Biochemist: What is the starting design, and how does it sit on its target?

The target is an ArsR family transcriptional regulator: MHEDVEEKIVCLLEEILKWIRFQGWRNVKDVLIDVLTDDLSKLIYHYSDGRSSREIAQKVSVSHVTVLRYWRKWAKVGIVEPIRVGGGTRYRKMFELEDFGIEVPEMEKEAEA

The binder is an antibody Fv: VH: EVKLLESGPGLVQPSQTLSLTCTVSGFSLTDHEVSWVRQPPGKGLEWIAAIRGKGKKYYNSALKSRLSINRDTSKSQVFLKMNSLQTEDTAIYFCTRNHYYTPFVYWGPGTMVTVSS VL: DIQMTQSPPSLSASLGDKVTITCQASQDVIFSLAWYQQKPGKAPRQLIRYADELALGTPSRFSGSGSGRDFSFSISNVASEDIASYYCLQHSRGYTFGAGTKLEIK

The two are predicted to dock like this:
């Protein structure tokens, strides 16, 4: 009797959690679209998977300072999380762009000059 | 060395269709994005259209209904068509190589297009 | 679409002066803002990328700063070869050039 009620409550809470996650999903997508507005930002975000800023910069063919500027912005917005590796801090993406229907652009070769 | 060169009709009449060609050398169109940018005499720069290395096309929203960008990668040529020309479309038309990190670094010399009766 | 308000539309400067040009975006462009120099009859030349990075070959007397919506471009020790028009470009959401600033030497 009491165990049946508790199981019902857990099921209802799980249903509520599903709907809360569904609402949060839309909010996350809206934030990602608002902040990741161009191909470069999407590429840097996609490759922020535990790699160093210098590894990302080399991969995407940008300055590592540009990567750090994006990480700082994204940390304030709340779409990356700090991770500690060796004696430093890196930032890792909290979301996969593909999960939100955001296409990861193809890399193009570096423009010279 | 990277080069871009525009060619076009020079003088056209209102309501006609503008056809421009950008011939490139020193790089492959399949590896790099090319854009068109125009500049009316004595005025500022306006981006018009782009075609990416993989072929995706982008247009300035205010002009999109009148524009078509295409290319022939085997001839290293990018084409711009603009229909329903008006006198306000009089400008120097540039083609330029774009990149998501280094936008608009390499430019052609531009070609003057005058839309006049 | 993002509007770019560039000020002033023209400047007169003496050789050796410091001049400053500003661009304001109608929306947050973060730091995707470049500066171009255009001499009469020529194509634009990129001087500054990502608000404050000098493009290759840009003299150090040129500088840029800003983020978000408000950006500045400065020329220290203005020289005669700096006679040109200057344009900002936002490339965060599409591509929008400022209206330009014409620099003259008096």

Structural biologist: All structures and binding changes here are computed, and none has been checked by measurement. Numbering runs sequentially along each chain; HC and LC mark the binder's heavy and light chains, and unmarked residues are the target's. The HC loops meet the region around L40 and the acidic C-terminal tail, while the LC loops lie against T37, D38 and the helix bearing T66, R69, Y70 and K73. This design is our first template, the best so far, on which each variant is built.

Biochemist: HC Y101, in CDR-H3, rests on L40 and V62. With Y101→W, is predicted binding tightened or loosened?

Structural biologist: Loosened, by the look of it, so the template stays. No reliable pose emerges, but the larger ring may be hard to accommodate.

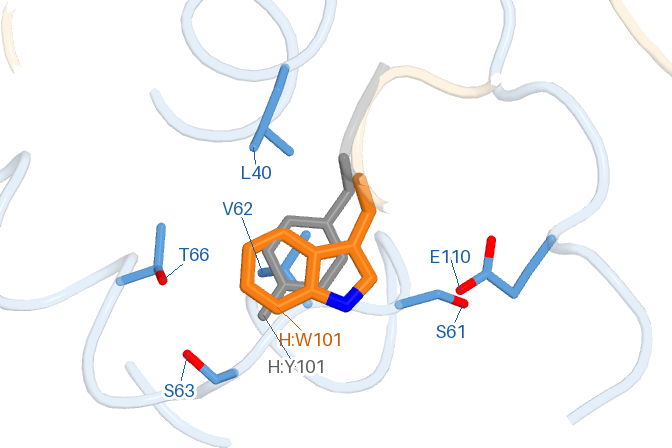
HC Y101→W near target L40, V62 and T66, with the old side chain gray, the new one orange and target residues blue. The close-ups each come from a single predicted structure, whose polar contacts are dashed; the discussion ignores those that don't recur across predictions.

Biochemist: LC F31, in CDR-L1, lies against R69 and Y70. Is binding predicted to improve with F31→R?

Structural biologist: No, it is far worse, and the complex cannot be placed with confidence. Arginine probably sacrifices aromatic packing while bringing positive charge up to R69.

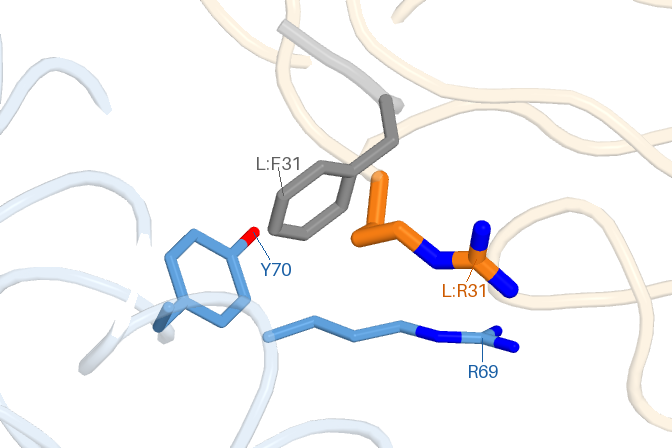
LC F31→R beside target R69 and Y70.

Biochemist: LC S92, in CDR-L3, hydrogen-bonds to T37 through both side chain and backbone. Where does S92→D land relative to the template?

Structural biologist: Far below it in the prediction, with the binding geometry unresolved. A carboxylate cannot donate a hydrogen bond as serine does, and nearby D38 likely repels it.

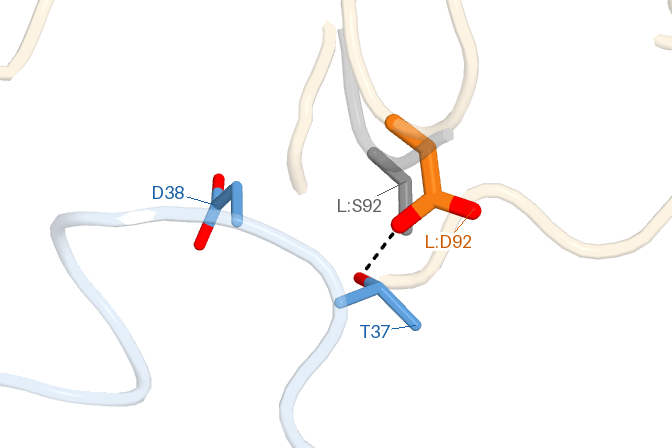
LC S92→D beside target T37 and D38.

Biochemist: HC H32, in CDR-H1, touches K109. Would you expect H32→D to loosen the hold?

Structural biologist: Yes, the predicted hold loosens greatly, and no trustworthy pose remains. Pairing with K109 looks attractive, but E108 and E110 flank that lysine and probably make the patch hostile to an acid.

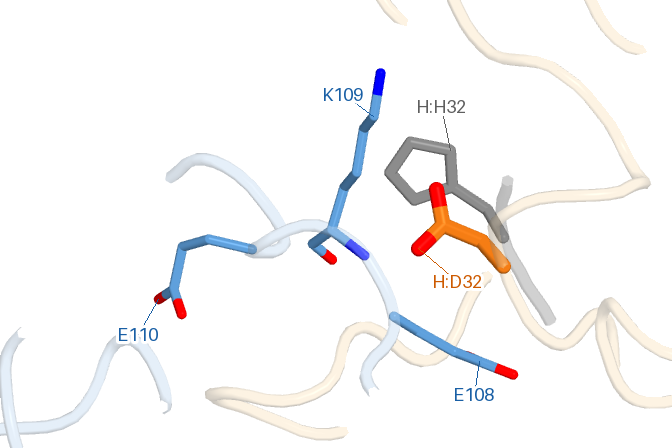
HC H32→D, laid onto the template's pose, near target E108, K109 and E110.

Biochemist: Back to HC Y101, against L40 and V62. Does Y101→N weaken the modelled interaction?

Structural biologist: No, it is predicted to tighten greatly, and this becomes the template. The asparagine touches S61 and the pose shifts. HC K54 gains a salt bridge to E103, LC F31 reaches K73, and LC R49 bonds to the S61 backbone. HC D31 and HC H32 stop packing on K109, and HC E33 escapes the like charge of E108. Taken with the tryptophan result, this suggests that a smaller polar residue lets the antibody settle more favorably.

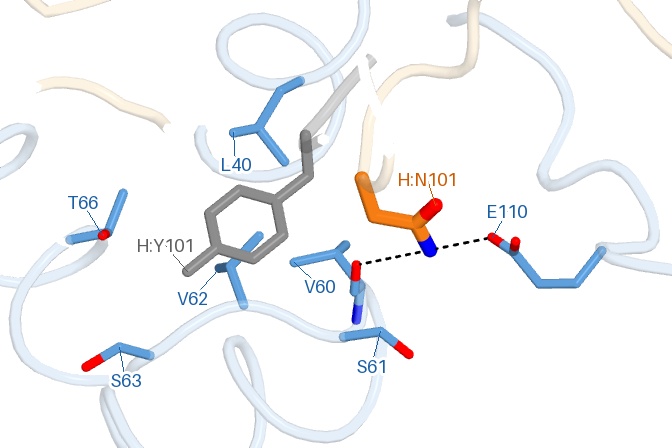
HC Y101→N near target L40, V60, S61 and V62.

Biochemist: HC R97, at the base of CDR-H3, only grazes E110. With R97→Y, is predicted binding tightened or loosened?

Structural biologist: Seemingly neither, so arginine stays. Tyrosine rests on A111. HC Y100 trades packing on D39 and L40 for a backbone bond with L40, and HC N101 bonds to the S61 backbone. The gains and losses may simply cancel.

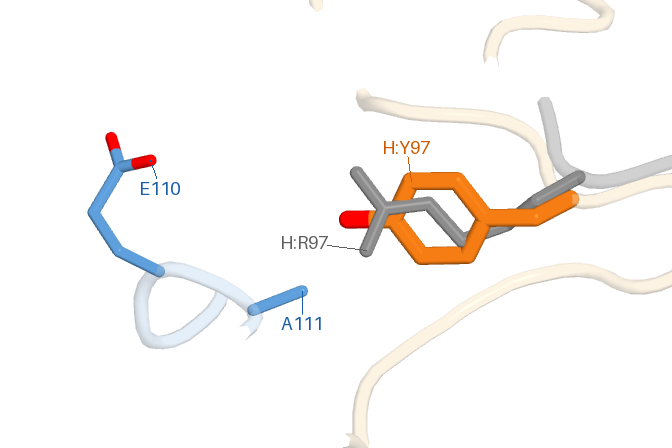
HC R97→Y near target E110 and A111.

Biochemist: HC Y106, at the other end of CDR-H3, has no persistent target contact in this template. Is binding predicted to improve with Y106→N?

Structural biologist: Yes, it is better, and we carry it forward. Asparagine makes no lasting contact either. LC Y50 gains packing on T66, and HC Y100 and HC N101 rearrange as in the previous variant, where that brought no benefit. The contacts don't really explain the gain; an indirect effect on the loop is possible.

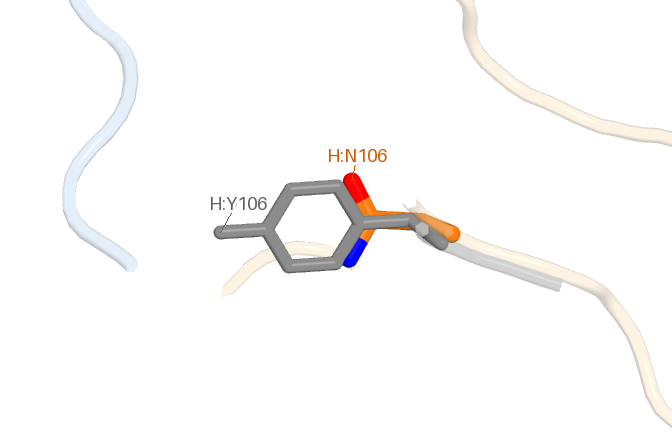
HC Y106→N, with no target residue close enough to draw.

Biochemist: LC E53, in CDR-L2, packs against V62 and S63 and hydrogen-bonds to T66 and the S63 backbone. Where does E53→T land?

Structural biologist: Far below the template in predicted binding. Threonine merely brushes S63 and T66, and LC R49 loses V62. It is probably too short to replace glutamate's bonds, and new contacts between the HC N-terminus and the target's tail don't compensate.

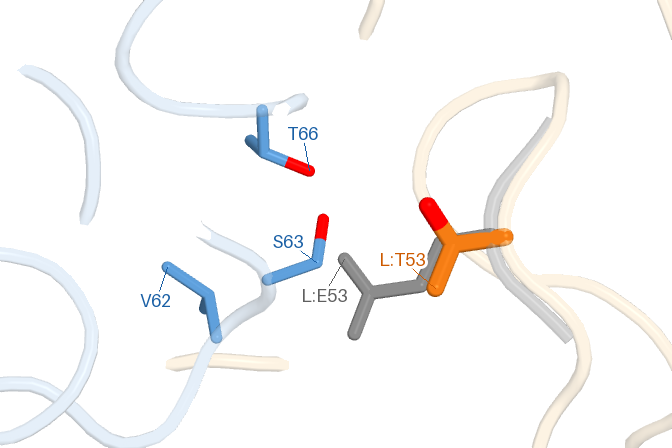
LC E53→T beside target V62, S63 and T66.

Biochemist: LC S32, in CDR-L1, hydrogen-bonds to D38. Would you expect S32→P to loosen the hold?

Structural biologist: No, the predicted hold is about unchanged, and serine stays. Proline packs against D38, HC Y100 and HC N101 against L40, and HC N101 also against V62. That packing may offset the lost hydrogen bond.

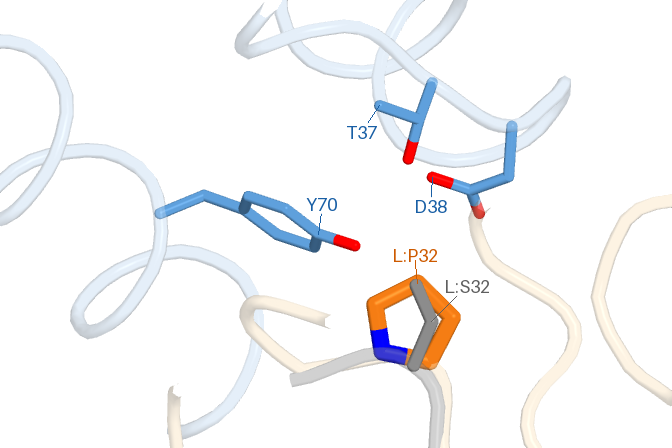
LC S32→P near target T37, D38 and Y70.

Biochemist: HC R52, in CDR-H2, forms a salt bridge with D39. Does R52→Y weaken the modelled interaction?

Structural biologist: Yes, it weakens it severely, leaving no dependable pose. A neutral ring cannot supply the charge pairing, which suggests that this bridge is an anchor.

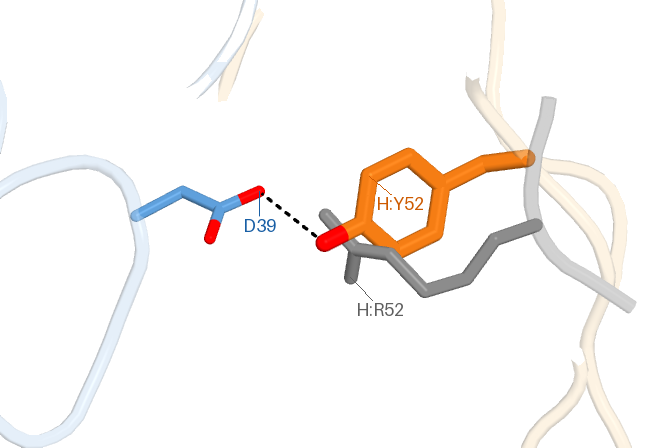
HC R52→Y beside target D39.

Biochemist: LC I30, in CDR-L1, contacts V35 and K73. With I30→Y, is predicted binding tightened or loosened?

Structural biologist: Loosened, by the look of it, so isoleucine stays. Tyrosine keeps both contacts, adds T37 and bonds to the D34 backbone, as does LC R93. These extra contacts don't account for the decline, though the bulkier ring may carry a hidden cost.

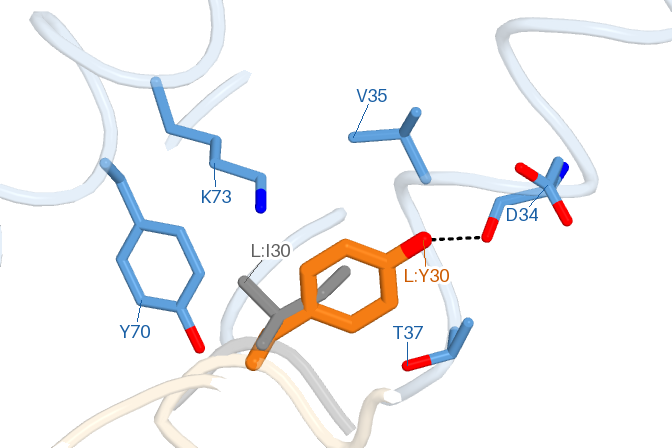
LC I30→Y near target D34, V35, T37 and K73.

Biochemist: HC N98, in CDR-H3, has no consistent contact with the target. Is binding predicted to improve with N98→L?

Structural biologist: No, it is about the same, and the template stands. Leucine also stays clear of the target, which probably explains the tolerance. Elsewhere HC F27 gains A111, while HC H32 loses E108 and LC R93 loses its salt bridge to D34.

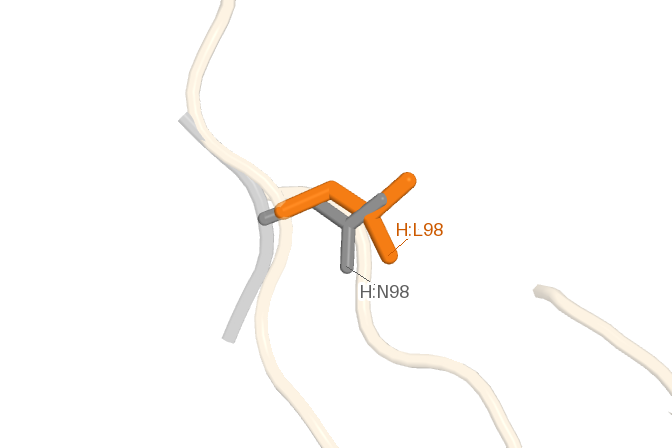
HC N98→L, with no target residue within drawing range.

Biochemist: Its neighbor HC H99 makes only glancing contact with E110. Where does H99→R land?

Structural biologist: Above the template in predicted binding, and it takes over. Arginine forms a salt bridge with E110 and bonds to the E108 backbone, while HC Y100 adds hydrogen bonds involving V60 and E108. A longer, reliably positive side chain seems well matched to the acidic tail.

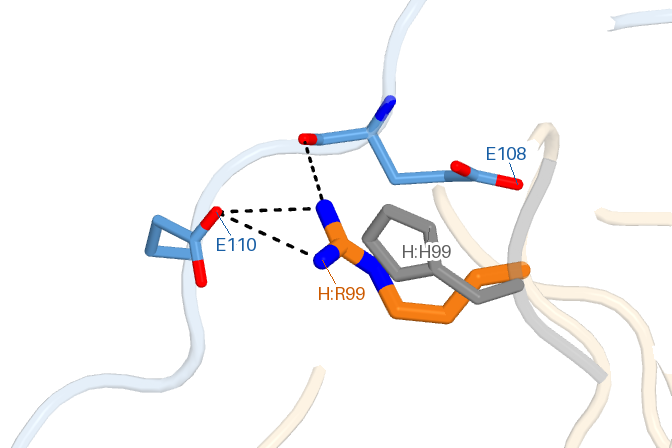
HC H99→R beside target E108 and E110.

Biochemist: LC R49, a framework residue, bonds to the S61 backbone and lies against V62. Would you expect R49→F to loosen the hold?

Structural biologist: Yes, it is predicted to loosen sharply. Phenylalanine hardly reaches V62, and its ring cannot donate the hydrogen bond. HC R99 loses its bond to E108 and LC F31 leaves K73, so this arginine may help position the wider interface.

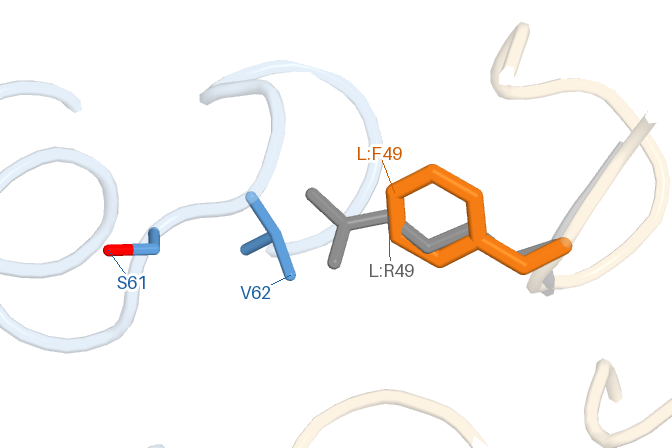
LC R49→F beside target S61 and V62.

Biochemist: With HC R99 in the template, LC E53 still engages V62, S63 and T66. Does E53→T weaken the modelled interaction here?

Structural biologist: Yes, it weakens it greatly again. Threonine only skims S63 and T66, LC R49 loses V62, and LC Y50 loses its backbone bond to R69. The same result on both templates supports a need for glutamate's reach and hydrogen bonding.

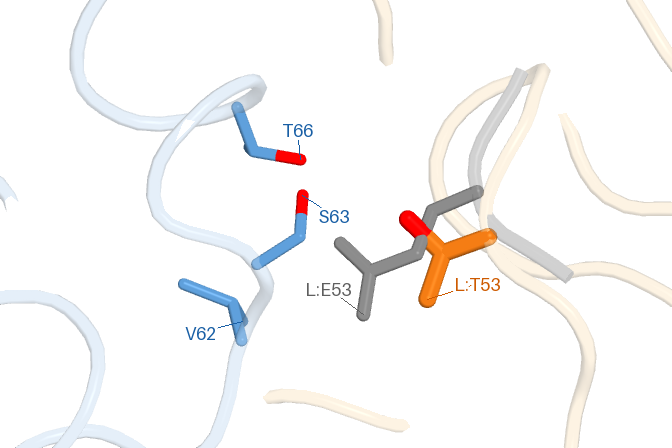
LC E53→T in the HC R99 template, near target V62, S63 and T66.

Biochemist: Which design comes out best overall?

Structural biologist: The one carrying HC Y101→N, HC Y106→N and HC H99→R. It is predicted to bind far better than the start, with a confidently modelled interface.

Its sequence is: VH: EVKLLESGPGLVQPSQTLSLTCTVSGFSLTDHEVSWVRQPPGKGLEWIAAIRGKGKKYYNSALKSRLSINRDTSKSQVFLKMNSLQTEDTAIYFCTRNRYNTPFVNWGPGTMVTVSS VL: DIQMTQSPPSLSASLGDKVTITCQASQDVIFSLAWYQQKPGKAPRQLIRYADELALGTPSRFSGSGSGRDFSFSISNVASEDIASYYCLQHSRGYTFGAGTKLEIK

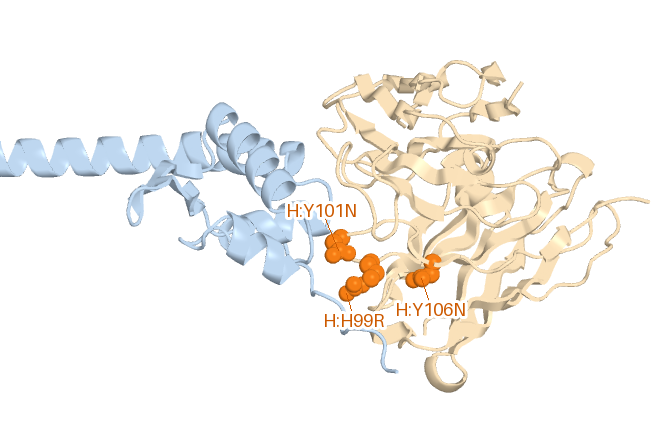
The final complex, with the target pale blue, the binder pale orange and side chains that differ from the start as orange spheres.

Biochemist: So what does this target want from a binder?

Structural biologist: The predictions favor positive side chains facing its acidic patches, HC R52 at D39 and HC R99 at E110. Along the stretch from V60 to T66 they favor hydrogen bonding, from a compact HC N101 and the longer LC R49 and LC E53. They favor aromatic LC F31 against R69 and Y70, neutral LC S92 at T37, and isoleucine over tyrosine at LC 30. HC Y100 sits against L43, V60 and M107, though no variant tests it. Asparagine is preferred to tyrosine at HC 106 for unclear reasons, and HC 97, HC 98 and LC 32 tolerate the substitutions tried.

They argue against acids at HC 32 and LC 92, positive charge at LC 31, large rings at HC 101, shortening LC E53, and replacing HC R52 or LC R49 with aromatics.